# Shaping a minibinder against a YbjN domain-containing protein

The target was a YbjN domain-containing protein from a Calditrichota bacterium.

Target sequence: MSEELITNQNISIEKLKELFDSAFLETTIDKEGDLVLQGNYKCFVEVPESKRFVRFASYIIASENASDEAKATYANRINKELIVVRAYAIDKLFVFDSHIWLEGGVTPKNIVMGYKFFDKVVPEALRMDEGGVFA

Starting binder: MDDFFRDSSSSRSVVYRKALRALVDEPEYEEFLKLLQEGLDDEEILELLLKIAKEKGNRYALFARRR

Backbone model:
Amino acid sequence: MSEELITNQNISIEKLKELFDSAFLETTIDKEGDLVLQGNYKCFVEVPESKRFVRFASYIIASENASDEAKATYANRINKELIVVRAYAIDKLFVFDSHIWLEGGVTPKNIVMGYKFFDKVVPEALRMDEGGVFA
Amino acid sequence: MDDFFRDSSSSRSVVYRKALRALVDEPEYEEFLKLLQEGLDDEEILELLLKIAKEKGNRYALFARRR
């Protein structure tokens, strides 16, 4: 079987796990059925019901002392300065995520390399904290 | 509701539950899942998350597994 594109018509959590396993990445399926990659930070791998994209997401707790202003300034800086990652805060939590659009098709390697980039960019985002958002 | 442009994963309830799942290993999470079934609201879940993060002493508390 040659390189088959991954689309919203053929994607599944099971296929994503097989793909990541074949790339020698550490995966688990948690009891709620979500696929998790263990990288530098736990990364949830999600496919919505619409199957239009794959989402990588990591959840980090902010400092209890971080003001709403500091969190918003930091998030804006990450969203402005880094590619292919989104950052936002909800109360004391930060979400870093990234989406790979599936309509039109992508190669399996594109998904693996997208995760590897995400796994590197989140640590970089955390290193960019100059305002004590995370400690 | 299928909103073509909106992200349903960013709601407070979803984020709090995902953060808890990221913070604890599966056996520990099973114990917390029982507590959640007792009807904890979003604020109670947030308080639990912050307590666990303090007890683990990790500035990146959701960073539990670097192998």
């Amino acid at each position: 079987m040659s390189e088959e594109l991954i689309t919203n018509q053929n994607i599944s959590i099971e296929k994503l796990k097989e793909l990541f396993d074949s790339a020698f990445l550490e995966t688990t399926i948690d009891k709620e059925g979500d696929l998790v990659l263990q990288g530098n930070y736990k990364c949830f791998v999600e496919v919505p019901e619409s199957k239009r994209f794959v989402r990588f997401a990591s959840y980090i707790i902010a400092s209890e002392n971080a003001s709403d202003e500091a969190k918003a300034t930091y998030a804006n800086r990450i969203n402005k300065e880094l590619i292919v990652v989104r950052a936002y805060a909800i109360d004391k939590l930060f979400v870093f995520d990234s989406h790979i659009w599936l309509e039109g098709g992508v190669t399996p390697k594109n998904i693996v390399m997208g995760y590897k980039f995400f796994d590197k960019v989140v640590p970089e985002a955390l290193r960019m904290d100059e305002g004590g958002v995370f400690a | 509701m299928d909103d073509f442009f909106r992200d349903s994963s960013s709601s407070r309830s979803v984020v709090y539950r995902k953060a808890l799942r990221a913070l604890v290993d599966e056996p520990e999470y099973e114990e917390f899942l029982k507590l959640l079934q007792e009807g904890l609201d979003d604020e109670e879940i947030l308080e639990l998350l912050l307590k666990i993060a303090k007890e683990k002493g990790n500035r990146y508390a959701l960073f539990a597994r670097r192998r």

All structures and effects described here came from computed predictions, not measurements.

## The first helix and its neighbors

The first variant gave the binder tryptophan in place of Asp7, leucine in place of Ser10, lysine in place of Arg21 and valine in place of Phe63. Asp7 had paired with target Arg86, Ser10 had touched target Tyr88, Arg21 had formed salt bridges with target Asp30 and Asp34, and Phe63 had made little contact. Predicted binding was judged equivalent, so the starting binder remained the working design. Lys21 added a bridge to target Glu32, while Trp7 traded a bridge for packing, changes that may have balanced out.

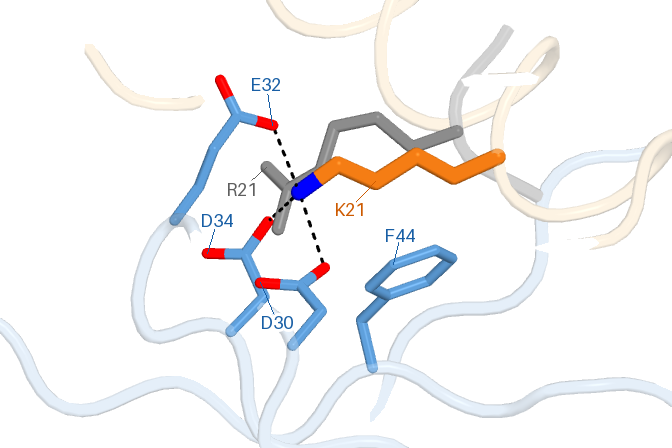
Lysine in place of Arg21 near target Asp30, Glu32, Asp34 and Phe44, with the old side chain gray, the new orange and target residues blue. These views use one predicted model apiece and draw its polar contacts as dashes; the discussion ignores those that don't recur across predictions.

Next came threonine in place of Ala19, which had rested on target Leu93, and arginine in place of Lys54, which had paired with target Glu64. In silico this looked like an upgrade, and both were kept. Arg54 preserved the salt bridge, while the branched Thr19 also reached target Tyr59 and Ile61, perhaps filling this hydrophobic patch more fully.

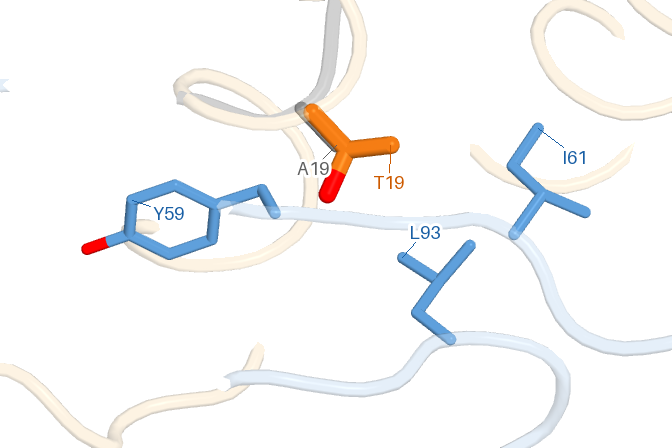
Threonine in place of Ala19, with target Tyr59, Ile61 and Leu93.

Glutamine in place of Asp7, glycine in place of Thr19 and histidine in place of Leu33 altered the partner of target Arg86, the residue on that patch, and one grazing target Glu32. Predicted affinity was essentially unchanged, and the working design stood. Gln7 and Gly19 made little contact, but His33 met target Lys31, possibly compensating.

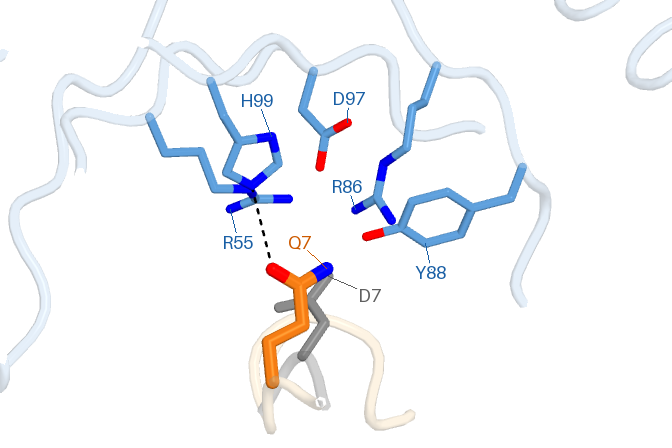
Glutamine in place of Asp7, with target Arg55, Arg86, Tyr88, Asp97 and His99.

Another variant put leucine in place of Val15, aspartate in place of Lys18, leucine in place of Thr19 and valine in place of Leu62. Val15 and Thr19 had shared target Tyr59 and Leu93, Lys18 had paired with target Glu46, and Leu62 had lacked a steady partner. The predicted consequence was a large loss, and the variant was dropped. No reliable binding arrangement emerged, but crowding by the leucines and repulsion between Asp18 and target Glu46 were plausible causes.

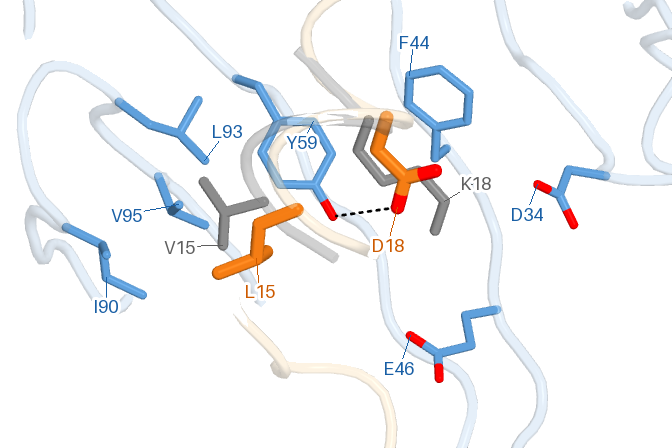
Leucine in place of Val15 and aspartate in place of Lys18, with target Asp34, Phe44, Glu46, Tyr59 and Leu93.

## Around the target's hydrophobic patch and acidic cluster

Histidine in place of Phe4 and serine in place of Tyr16 came with lysine in place of Leu46 and valine in place of Leu50. Phe4 had touched target Arg52, Tyr16 target Asp91 and Leu93, and both leucines target Lys92. Modelled binding was judged far worse, and none was kept. The complex could not be placed with confidence; lost hydrophobic bulk or a positive charge beside target Lys92 may have contributed.

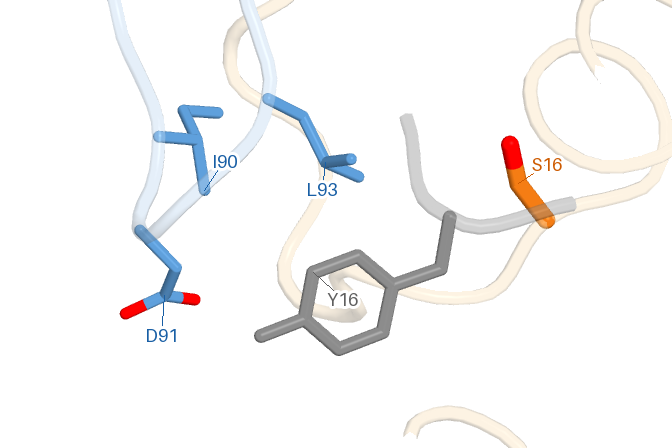
Serine in place of Tyr16, laid onto the earlier pose, with target Ile90, Asp91 and Leu93.

The next variant combined phenylalanine in place of Tyr16, isoleucine in place of Arg21, arginine in place of Leu46 and tyrosine in place of Phe63. Their respective target contacts had included Asp91, the acidic Asp30 and Asp34, Lys92 and Leu93, and Ile60. Computationally this was a severe downgrade, and it was discarded. With no dependable structure, the cause remained uncertain, although isoleucine could not have formed arginine's salt bridges.

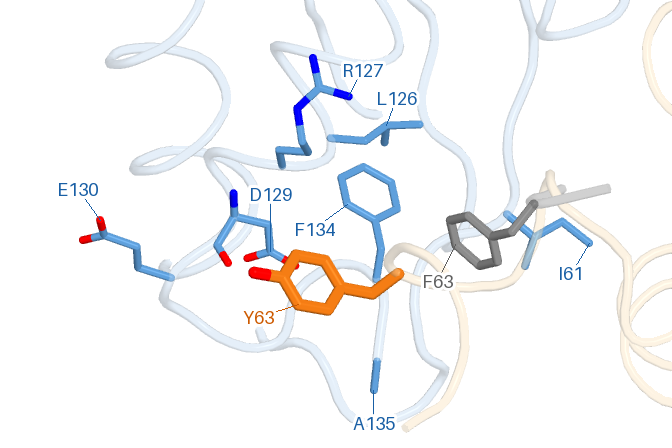
Tyrosine in place of Phe63, laid onto the earlier pose, with target Ile61, Leu126, Arg127 and Phe134.

Isoleucine in place of Lys18 was paired with histidine in place of Glu26. Lys18 had lain across target Phe44 and Tyr59 while bridging to target Glu46, and Glu26 had touched target Asp30 and Lys31. Predicted affinity fell sharply, so neither was adopted. The binder's placement became uncertain. Lysine offers both a greasy stem and a charged tip, and this site may have needed both.

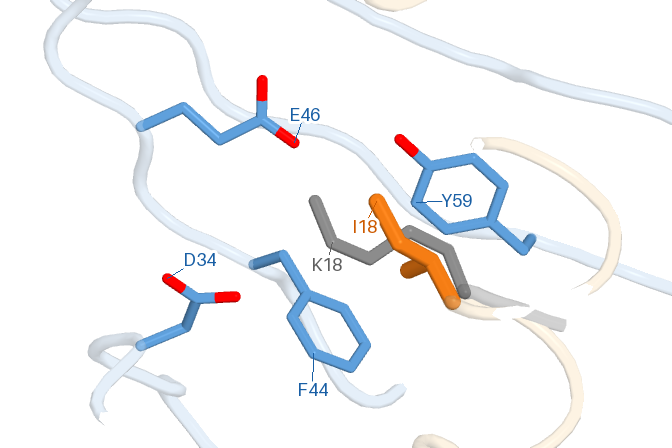
Isoleucine in place of Lys18, with target Asp34, Phe44, Glu46 and Tyr59.

Tyrosine was then tried in place of Ser10, Arg12 and Phe63 together. Ser10 had touched target Tyr88, Arg12 target Ile90 and Asp91, and Phe63 target Ile60. The computed result was a loss, leaving the working design as it was. No trustworthy complex was obtained, though removing Arg12's salt bridge to target Asp91 was one possible cost.

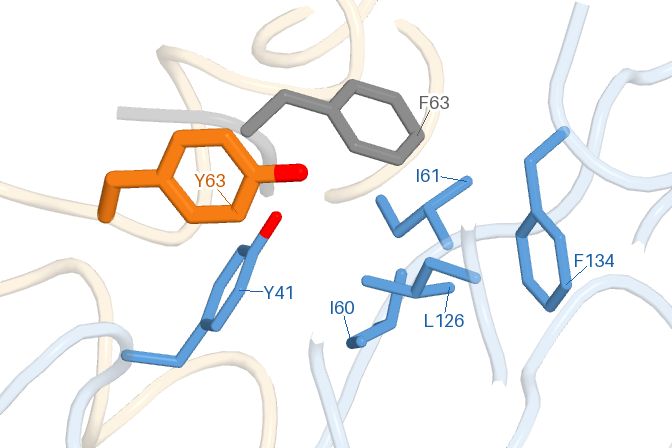
Tyrosine in place of Phe63, laid onto the earlier pose, with target Tyr41, Ile60, Ile61, Leu126 and Phe134.

## The target strand around Ile61

Lysine in place of Arg21 returned, alongside tyrosine in place of Leu23, isoleucine in place of Leu49 and valine in place of Ala61. Arg21 had faced the acidic cluster, Leu23 had touched target Ile61, Leu49 had touched target Leu93, and Ala61 had been free. Predicted binding was judged better, and all four were carried forward. Tyr23 covered target Ile60 and Ile61 and hydrogen-bonded to the latter's backbone, a useful pairing of ring and hydroxyl. Ile49 added target Ile61, Val61 met target Tyr41, and Lys21 bridged all three target acids, Asp30, Glu32 and Asp34. The benefit may have been shared.

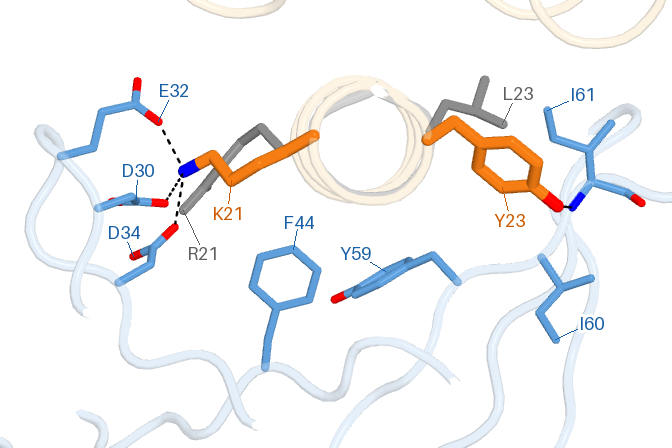
Lysine in place of Arg21 and tyrosine in place of Leu23, with target Asp30, Glu32, Asp34, Ile60 and Ile61.

Lysine in place of Ala22 and tyrosine in place of Leu33 enlarged two residues that had only brushed the target, near its Lys42 and Glu32 respectively. In silico this was a downgrade, and it was set aside. Both newcomers made contacts, but Lys21 and Tyr23 lost their hydrogen bonds to target Lys42 and Ile61, suggesting that the bulk disturbed established interactions.

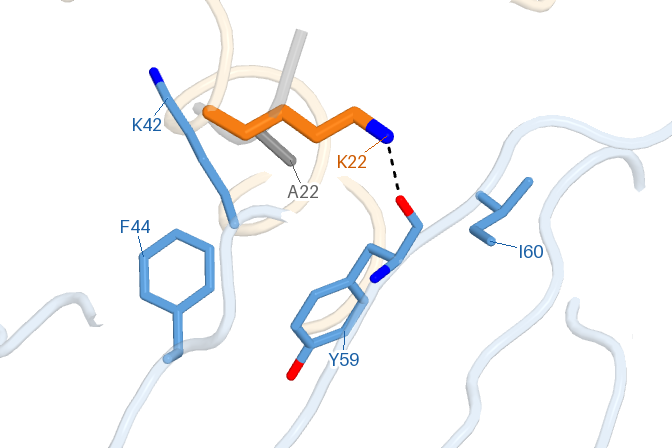
Lysine in place of Ala22, with target Lys42, Phe44, Tyr59 and Ile60.

## The flanks of the hydrophobic patch

Histidine in place of Arg12 and serine in place of Thr19 changed the partner of target Asp91 and a residue spanning target Tyr59, Ile61 and Leu93. Expected affinity dropped, and the working design stood. His12 lost the salt bridge, and Ser19 touched only target Leu93. Since a variant with glycine at 19 had been tolerated, the bridge was the likelier cause.

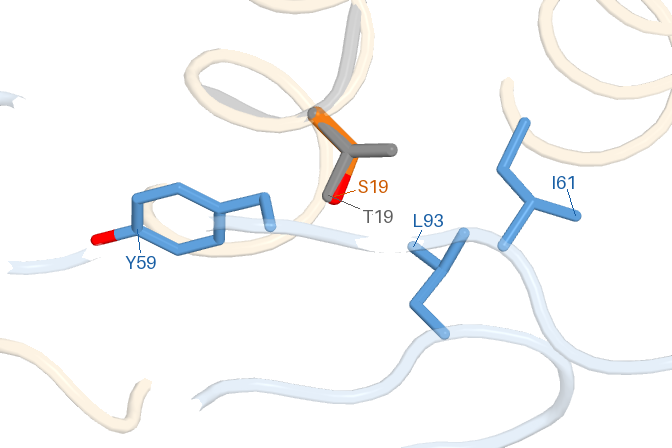
Serine in place of Thr19, with target Tyr59, Ile61 and Leu93.

Serine in place of Asp3, which had skimmed target Arg52, accompanied alanine in place of Ser10, which had touched target Tyr88. Predicted complex formation hardly differed, and neither was kept. Ala10 retained its contact, suggesting that the hydroxyl was dispensable.

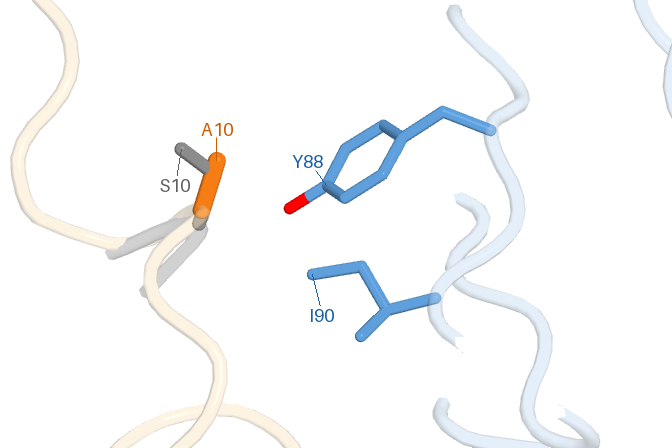
Alanine in place of Ser10, with target Tyr88 and Ile90.

A further variant had asparagine in place of Asp3, arginine in place of Ile49, asparagine in place of Leu50 and lysine in place of Arg67. Ile49 had covered target Ile61 and Leu93, and Leu50 target Glu64 and Lys92; the other two had contributed little contact. Modelled binding was judged worse, and the variant was dropped. The binder shifted, and Arg49 and Asn50 found no steady partners, probably because polar groups suited these packing positions poorly.

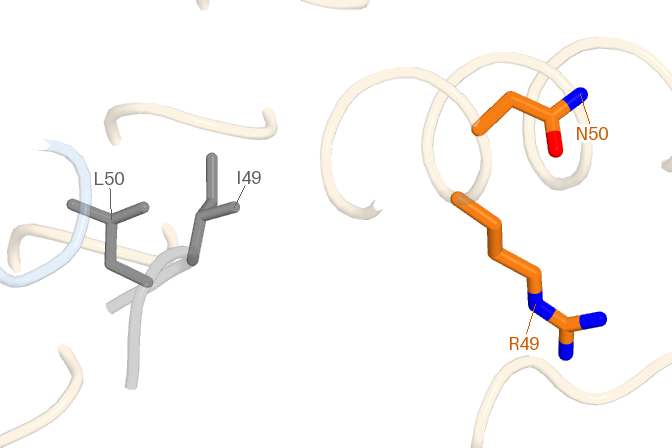
Asparagine in place of Leu50 and arginine in place of Ile49, with the old binder laid onto the new pose and no target residue close enough to draw.

Threonine in place of Asp7, by then barely engaged, came with proline in place of Tyr16, the hydrogen-bond partner of target Asp91. The calculation showed a steep downgrade, and both were rejected. Pro16 touched only target Leu93. Proline lacks the backbone NH that helices rely on, so it may have distorted the first helix.

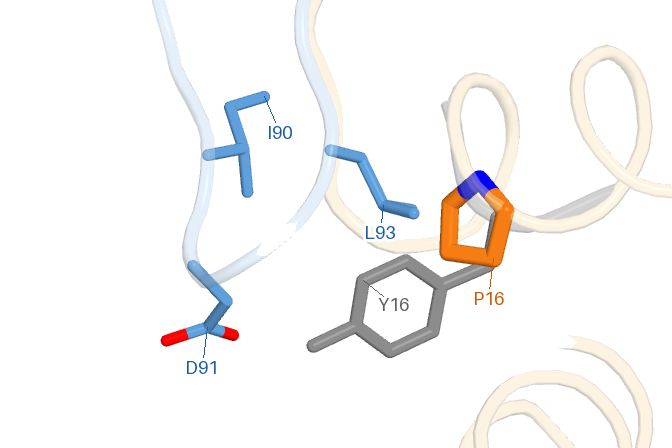
Proline in place of Tyr16, with target Ile90, Asp91 and Leu93.

Leucine in place of Ser11 and of Tyr16 was combined with asparagine in place of Arg66. Ser11 had grazed target Ile90, Tyr16 had engaged target Asp91 and Leu93, and Arg66 had been free. Predicted affinity rose, and this became the working design. Leu11 settled against target Ile90, and Leu16 kept target Leu93. Tyrosine's hydrogen bond was apparently expendable when packing and a helix-friendly residue remained.

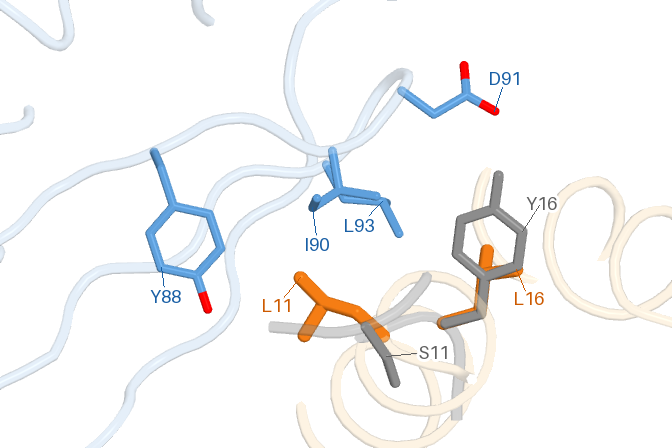
Leucine in place of Tyr16 and Ser11, with target Tyr88, Ile90, Asp91 and Leu93.

Threonine in place of Val15 was tried with asparagine in place of Arg67. Val15 had nestled among target Tyr59, Ile90, Leu93 and Val95, while Arg67 had just reached target Arg127. The predicted consequence was a gain, and both were retained. Thr15, similar in shape to valine, kept all but the Val95 contact. The contacts did not explain the gain, though removing a positive charge near target Arg127 might have helped.

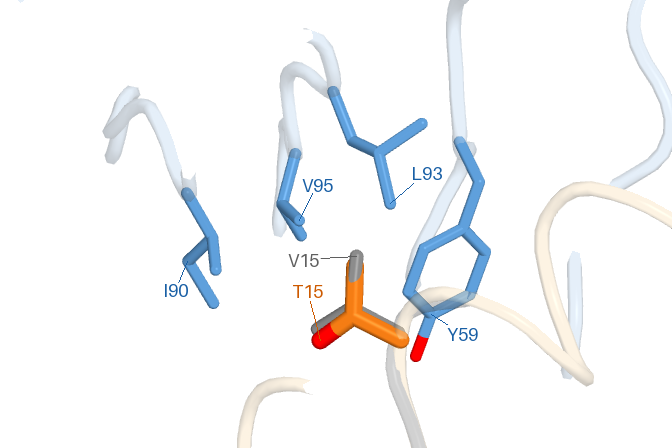
Threonine in place of Val15, with target Tyr59, Ile90, Leu93 and Val95.

## The loop facing target Lys42

Alanine in place of Ser10, serine in place of Val24 and alanine in place of Glu55 formed another variant. Only Val24 had held a steady contact, a backbone hydrogen bond to target Lys42. Predicted binding was judged far worse, and the working design was retained. Ser24 still bonded to that lysine, but Tyr23, Tyr29 and Glu30 lost contacts with target Ile60, Glu32 and Lys31 respectively. Valine may have braced this region, although its effect was not isolated.

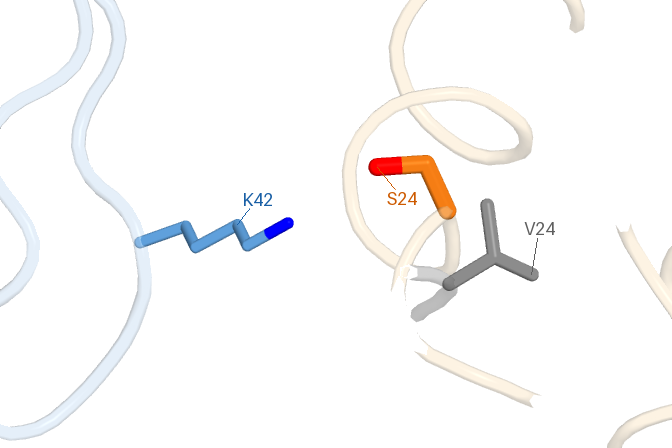
Serine in place of Val24, with target Lys42.

## What this target wants

The best design overall was the one completed by Thr15 and Asn67, predicted to bind far better than the starting binder.

Final binder: MDDFFRDSSSLRSVTLRKTLKAYVDEPEYEEFLKLLQEGLDDEEILELILKIAREKGNRYVLFARNN

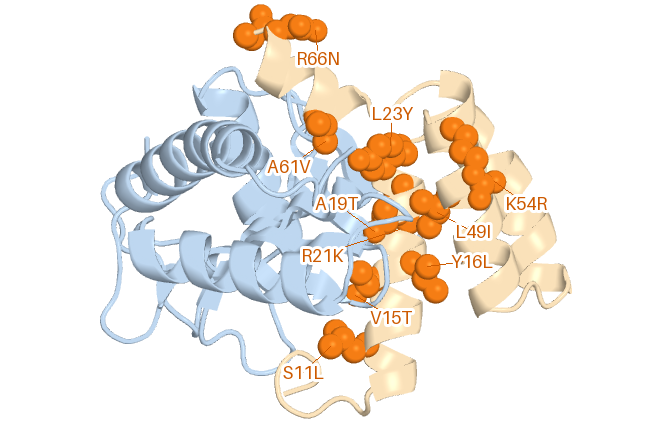
The final complex, with the target pale blue, the binder pale orange and side chains that differ from the start as orange spheres.

The predictions favored a first helix that covered target Tyr59, Ile90 and Leu93 with leucines at binder positions 11 and 16 and compact threonines at 15 and 19. Long, positive side chains framed this patch: Arg12 faced target Asp91, while Lys18 and Lys21 lay over target Phe44 and reached the acidic cluster.

They also favored tyrosine at binder position 23 against target Ile60 and Ile61, valine at 24, hydrophobic residues at 49 and 50, and a positive residue at 54 for target Glu64. The binder's last helix added packing on target Tyr41, Leu126 and Phe134.

Most replacements were tested in groups, so the cautions are inferences. The predictions argued against removing the positive charge at 12, 18 or 21, putting proline in the first helix, enlarging 22, and placing charged or polar side chains at 46, 49 and 50.